# Substitutions in a nanobody directed at a glutaredoxin domain-containing protein

An alanine ends the chain of the target, a eukaryotic glutaredoxin domain-containing protein, and the starting nanobody was modelled against this residue and the helix preceding it. All structures and binding outcomes described here were computational predictions, not assay results.

Target sequence: MARATVLFSVLGTSAAFRGPALAHTRRAVVSASTTFSVEEAIKAKDVVVFSKSFCPFCAKTKSLFKSLEVDADIHELDQRDDGPDIQAELKELTGQSTVPNVFIKGQHLGGNDDTQKAHSSGKLAEMLA

Starting nanobody: DVQLVESGGGLVQPGGSLRLSCAASESLARIPVMAWYRQGPGEQRELVAVIIGDILISYADSVKGRFTISRDNAKNMVYLLMSNLRPEDTAVYYCNRNRRGPWGQGTQVTVSS

Structure prediction before any mutation:
């Protein structure tokens, strides 16, 4: 009279349907391909400014590029969840932890003082050439 | 895809003047940064002058006060007026918006007595 136990094997297999879904979620570790890269960003555009929207020196820098009619790729770090991570990466790459942090054709220019000095000396135009 | 054609080069005596022209295949109104470069025999290409819109102009120290860059967006032209030419100004002159290229044929300027 041991024939009633054969029916239990079918219910065990229904729990297996959860396993494949969890394996698929680990493929979502494609975050390396979707994460922001400072090095890629500074190479992609001629003028790249890492900024904070409330910063007066950032406003001066943005105003300069607007007055030259040169498109600037502005990254407002206070408006991004990854802003602190980007700022830390900028410090590692350039030694500068402050905003604005300005790049021209992939080269680190510096902050607002550096940008204004480069403009008045003609170096900014030279870097943009 | 912008094609740039340089012209106006030639043989000129020291102290002479020459105007180079750069004709663009597309509207220069959409190309704010334009520049002239030159390459002498066996030398690297160097920046001579840059113009951003009609607002900001910068020159290499070696040509400052002698050369004038200008642009005419209506004619799709960039110019380099060269005055008081010297033998060291002998080079092939190029206009471009991007120092990495692509480069046109250029125009030869030869300053010799």
């Amino acid at each position: 009279m041991a024939r009633a136990t054969v029916l239990f094997s079918v219910l065990g297999t229904s729990a297996a349907f959860r396993g494949p879904a969890l394996a698929h979620t680990r493929r979502a570790v494609v975050s390396a391909s979707t994460t922001f890269s400072v090095e890629e960003a500074i190479k992609a555009k001629d003028v790249v400014v890492f900024s904070k929207s409330f910063c007066p020196f950032c406003a001066k820098t943005k105003s300069l590029f607007k007055s030259l009619e040169v498109d600037a790729d502005i990254h407002e770090l206070d408006q991004r969840d990854d802003g602190p991570d980007i700022q830390a990466e900028l410090k590692e790459l350039t030694g500068q932890s402050t905003v604005p942090n300005v790049f021209i054709k992939g080269q680190h220019l510096g902050g607002n003082d550096d940008t204004q000095k480069a403009h008045s000396s003609g170096k900014l135009a030279e870097m943009l050439a | 895809d912008v094609q740039l054609v340089e012209s106006g080069g030639g043989l000129v005596q020291p102290g002479g003047s020459l105007r180079l022209s750069c004709a663009a295949s597309e509207s220069l109104a959409r190309i704010p940064v334009m520049a002239w470069y030159r390459q002498g025999p066996g030398e690297q290409r160097e920046l001579v002058a840059v113009i951003i819109g009609d607002i900001l102009i910068s020159y290499a120290d070696s040509v400052k006060g002698r050369f004038t860059i200008s642009r005419d967006n209506a004619k799709n032209m960039v110019y380099l007026l060269m005055s008081n030419l010297r033998p060291e100004d002998t080079a092939v002159y190029y206009c471009n918006r991007n120092r990495r290229g692509p480069w046109g044929q250029g125009t030869q300027v030869t300053v010799s007595s």

Residues are numbered sequentially along each chain, not by an antibody scheme. The starting binder made most of its contacts through CDR2, while its framework Leu47 lay against target Glu126 and Ala129 and its CDR3 Arg99 hydrogen-bonded to the backbone of Glu126.

## 1. Val50 to Thr

Val50 in CDR2 rested on target Ala125 and Ala129. When introduced into this binder, Val50 to Thr was predicted to impair binding, and the starting sequence remained the working design. No reliable complex emerged. Threonine is close to valine in size, so its hydroxyl probably suited the two alanines poorly.

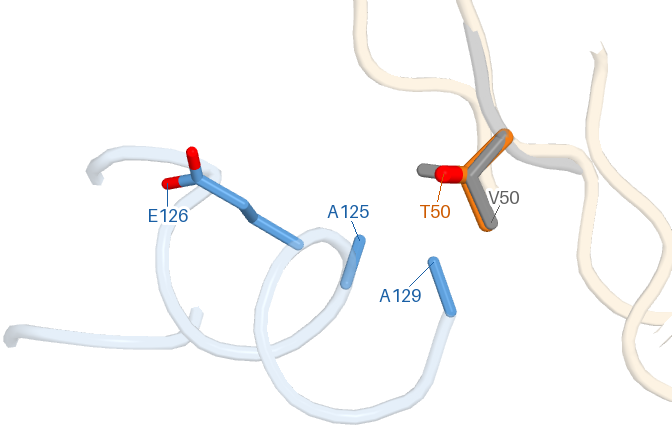
Val50 to Thr overlaid on the earlier pose, with the old side chain gray, the new one orange and target Ala125, Glu126 and Ala129 blue. Dashes in these pictures mark polar contacts in a single prediction; the text goes by what most predictions agree on, which may be fewer bonds.

## 2. Ala35 to Trp and Ile52 to Val

Ala35 in CDR1 grazed target Ala129, and Ile52 in CDR2 contacted target Ala125 and Leu128. With tryptophan and valine in their respective places, the modelled variant seemed to bind less strongly than the working design and was dropped. It could not be placed with confidence. Tryptophan may have crowded the target's C-terminus, but this design did not separate the two substitutions.

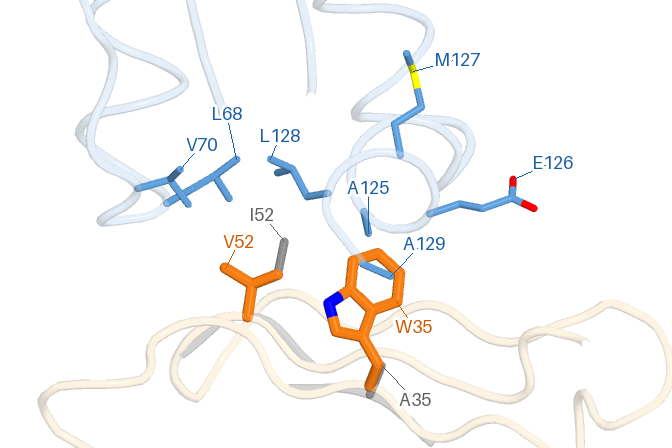
Ala35 to Trp and Ile52 to Val overlaid on the earlier pose, near target Leu68, Val70 and Ala125 through Ala129.

## 3. Asn98 to Gly

Asn98 in CDR3 had no consistent contact with the target. The glycine variant outperformed the working design in predicted binding and replaced it. The Gly98 backbone hydrogen-bonded to target Lys105, binder Pro32 met target Val70, and binder Arg100 formed a salt bridge with target Asp46. Glycine's backbone freedom may have let the loop settle closer.

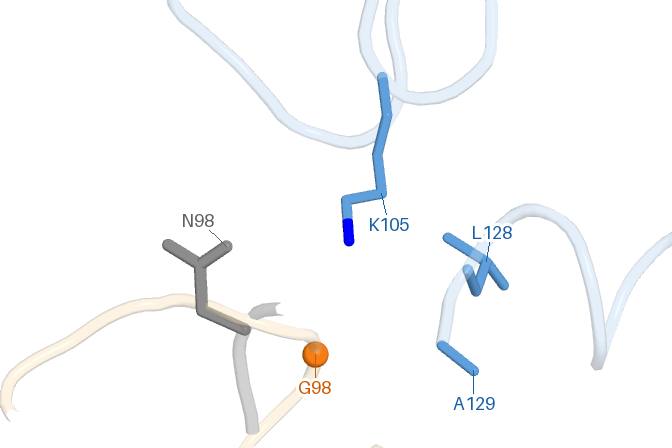
Asn98 to Gly, with target Lys105, Leu128 and Ala129.

## 4. Arg99 to Phe

Arg99 in CDR3 now only brushed target Lys105 and Ala129. Introducing phenylalanine was predicted to impair binding severely, so arginine stayed. The variant had no dependable pose. Such light contacts did not explain the loss, although a positive charge may have been useful near the target's terminal carboxylate.

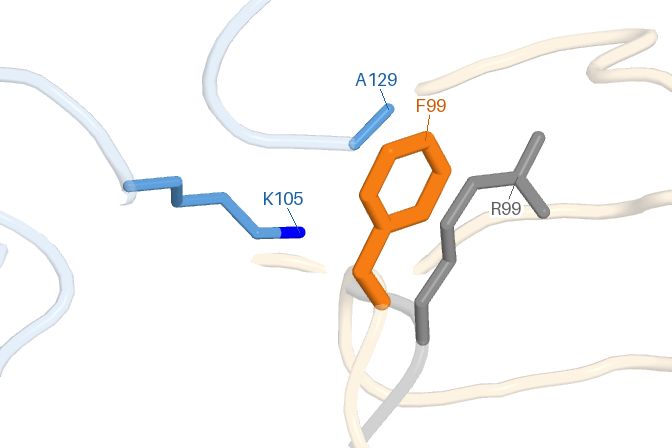
Arg99 to Phe overlaid on the earlier pose, beside target Lys105 and Ala129.

## 5. Arg100 to Ser

Arg100 in CDR3 formed the salt bridge with target Asp46. The serine variant seemed, by computation, to bind about as strongly as the working design, which was left unchanged. Ser100 scarcely reached Asp46, suggesting that the bridge contributed little net stability, as is common for solvent-exposed ion pairs.

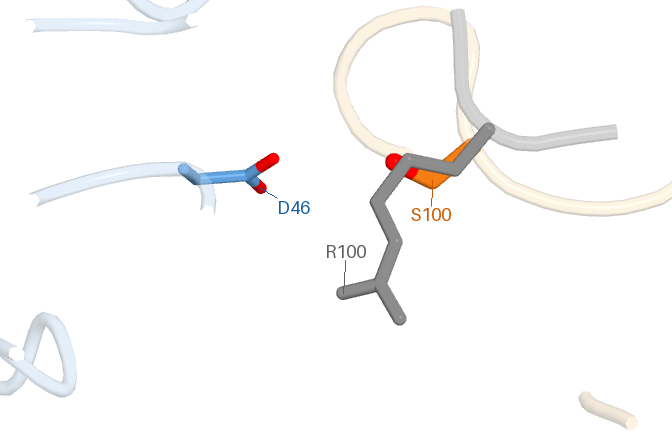
Arg100 to Ser, with target Asp46.

## 6. Leu56 to Ser

Leu56 in CDR2 lay against target Leu68, His119 and Ala125. The serine variant's predicted binding surpassed that of the working design, and the substitution was carried forward. Ser56 touched the same residues only lightly, but binder Ile52 gained packing against target Leu68, and binder Ser58 against target Gly122. Removing bulk probably allowed these neighbours to seat more closely.

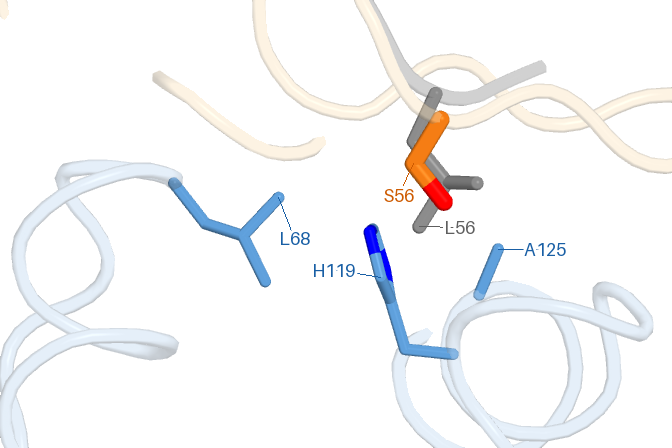
Leu56 to Ser, with target Leu68, His119 and Ala125.

## 7. Pro32 to His

Pro32 in CDR1 sat against target Glu69 and Val70. In this binder, Pro32 to His was predicted to weaken binding greatly and was not kept. Histidine contacted and hydrogen-bonded to Glu69 but no longer packed against Val70. The new bond apparently could not make up for proline's nonpolar contact or its restraint on the loop.

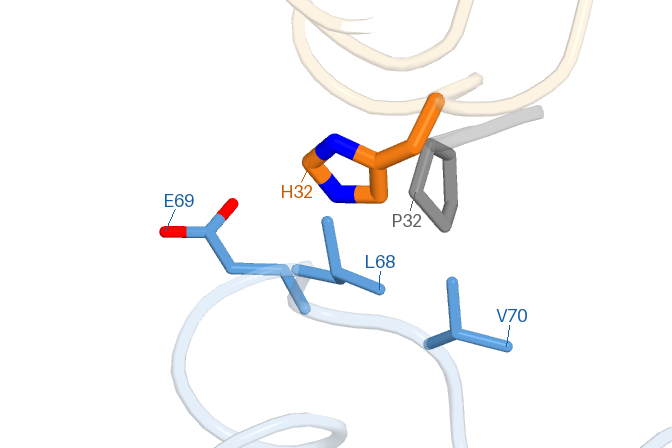
Pro32 to His, with target Leu68, Glu69 and Val70.

## 8. Ser58 to Asn

Ser58 in CDR2 contacted target Gly122 and hydrogen-bonded to target Glu126. The modelled asparagine variant appeared to bind far less strongly than the working design and was discarded. The binder shifted, with Asn58 lying against target Thr94 and bonding to the backbone of target Leu93 and Thr94. The close approach to Gly122 may have left no room for an amide.

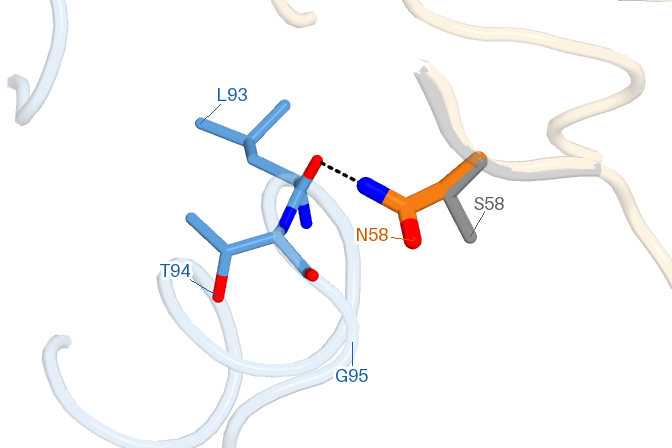
Ser58 to Asn, with the old binder overlaid on the new pose near target Leu93, Thr94 and Gly95.

## 9. Arg100 to Glu

Binder Arg100 still paired with target Asp46. The glutamate variant's computed binding fell far short of the working design's, and arginine was retained. Glu100 made no lasting target contact. Because serine had been tolerated, repulsion from Asp46 was a likelier cause than loss of the salt bridge.

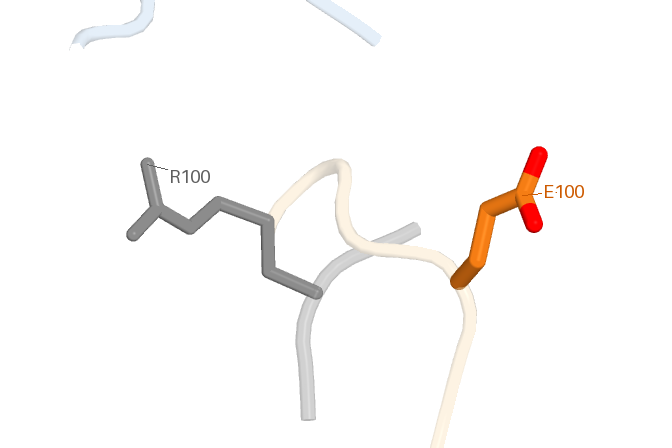
Arg100 to Glu, with the old binder overlaid on the new pose and no target residue near enough to draw.

## 10. Ser56 to Arg

Ser56 in CDR2 skimmed target Leu68, His119 and Ala125. Placing arginine here was predicted to impair binding sharply, so serine remained. Arg56 packed against target His119 and Ser120 and hydrogen-bonded to their backbone, while binder Ser58 lost its packing against target Gly122. As with leucine, a larger side chain seemed to make its own contacts at a neighbour's expense.

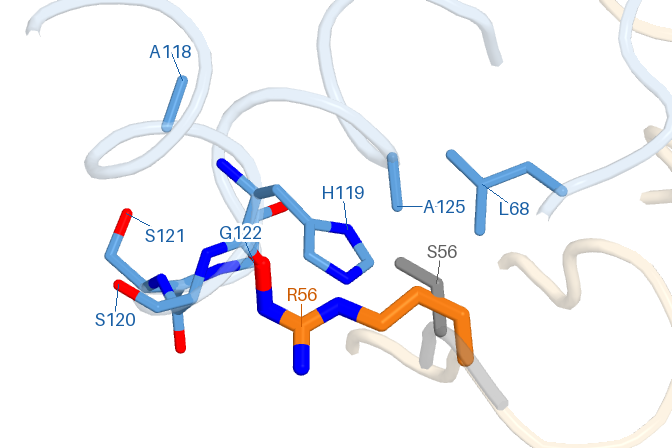
Ser56 to Arg, with target Leu68, Ala118 through Gly122, and Ala125.

## 11. Ile52 to Thr and Tyr59 to Thr

In CDR2, Ile52 contacted target Leu68, Ala125 and Leu128, while Tyr59 grazed target Glu126. The double threonine variant seemed, in the prediction, to bind much less strongly than the working design and was set aside. No reliable pose was obtained. A hydroxyl at position 52 would plausibly suit the hydrophobic patch poorly, but losing the tyrosine could also have mattered.

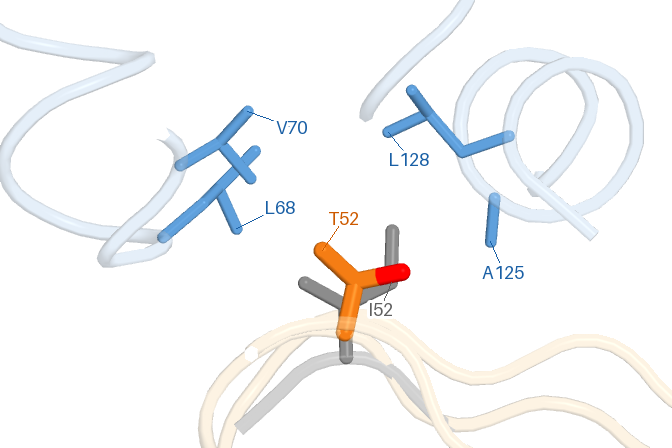
Ile52 to Thr, with target Leu68, Val70, Ala125 and Leu128.

## 12. Ile52 to Val

Binder Ile52, on the patch formed by target Leu68, Ala125 and Leu128, was next shortened to valine. This variant outperformed the working design in predicted binding and succeeded it. Val52 kept the same partners, perhaps fitting them more comfortably with one carbon fewer. This cast suspicion on Trp35 in design 2, although the binder had since changed elsewhere.

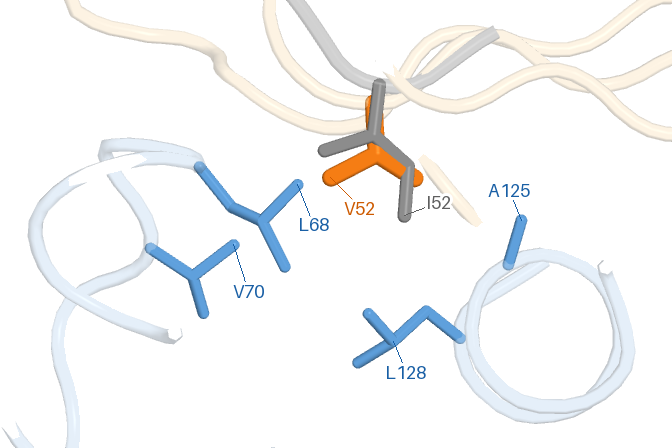
Ile52 to Val, with target Leu68, Val70, Ala125 and Leu128.

## 13. Val52 to Ala

Binder Val52 rested on target Leu68, Ala125 and Leu128. When introduced, Val52 to Ala caused a large predicted loss of binding, and valine was kept. The complex could not be modelled confidently. Alanine was probably too short to span the patch.

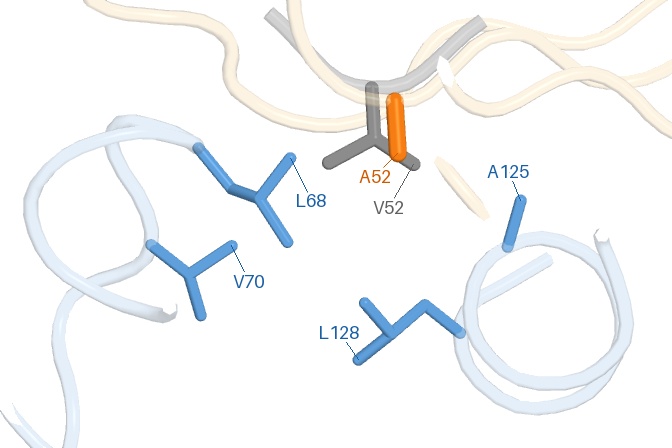
Val52 to Ala, with target Leu68, Val70, Ala125 and Leu128.

## 14. Gly53 to Ser and Asp54 to Thr

In CDR2, Gly53 brushed target Leu68 and Asp54 had no stable target contact. The modelled variant with Ser53 and Thr54 appeared to bind more strongly than the working design, and both substitutions were adopted. Ser53 packed against Leu68 and hydrogen-bonded to target Glu69, Thr54 remained without a steady partner, and binder Ile55 lost a contact with target Ser67. The serine contacts offered one explanation, but removing a negative charge near Glu69 offered another, and neither was tested alone.

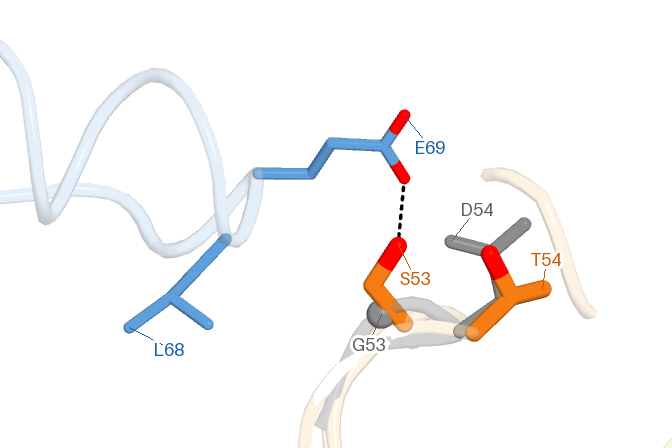
Gly53 to Ser and Asp54 to Thr, with target Leu68 and Glu69.

## 15. Val33 to Ser

Val33 in CDR1 lay against target Leu128. The serine variant greatly underperformed the working design in predicted binding and was not retained. Ser33 hydrogen-bonded to the backbone of Leu128, binder Ile55 regained target Ser67, and binder Ser53 lost its bond to target Glu69. A polar contact was apparently a poor exchange for hydrophobic cover of the leucine.

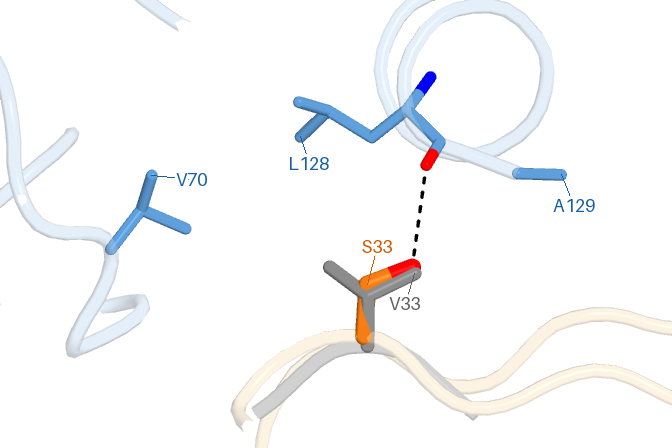
Val33 to Ser, with target Val70, Leu128 and Ala129.

## Final design and target preferences

The best design carried Ile52 to Val, Gly53 to Ser, Asp54 to Thr, Leu56 to Ser and Asn98 to Gly. It was predicted to bind far better than the starting nanobody, with a confidently modelled interface.

Final nanobody: DVQLVESGGGLVQPGGSLRLSCAASESLARIPVMAWYRQGPGEQRELVAVIVSTISISYADSVKGRFTISRDNAKNMVYLLMSNLRPEDTAVYYCNRGRRGPWGQGTQVTVSS

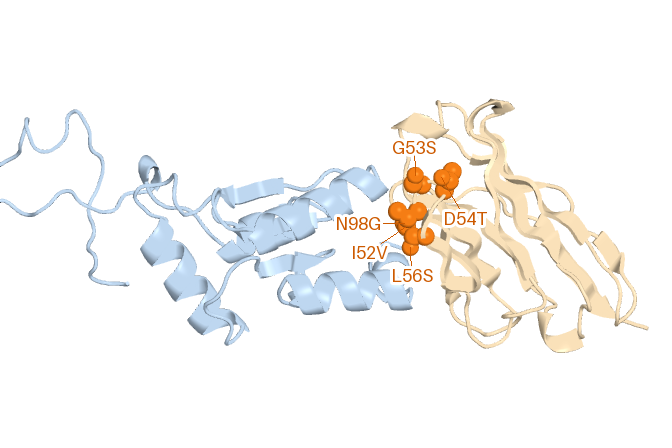
The final complex, with the target pale blue, the binder pale orange and the side chains that differ from the start as orange spheres.

The predictions favored compact hydrophobic side chains over target Leu68, Ala125, Leu128 and Ala129. Binder Val33, Val50 and Val52 supplied these, flanked by Leu47 and Ile55, with Pro32 against target Val70. At binder position 52, valine was preferred to both isoleucine and alanine.

Around this core, the predictions favored small binder residues: serine at 56 and 58, near target His119 and Gly122, and glycine at 98, whose backbone reached target Lys105. Binder Ser53 and Thr54 were favored as a pair. Arginine was preferred to phenylalanine at 99, while either arginine or serine served at 100.

The predictions argued against polar residues in the core, added bulk at binder positions 32, 56 or 58, and a negative charge facing target Asp46. New hydrogen bonds did not improve predicted binding where they displaced close packing at the core or its immediate edge.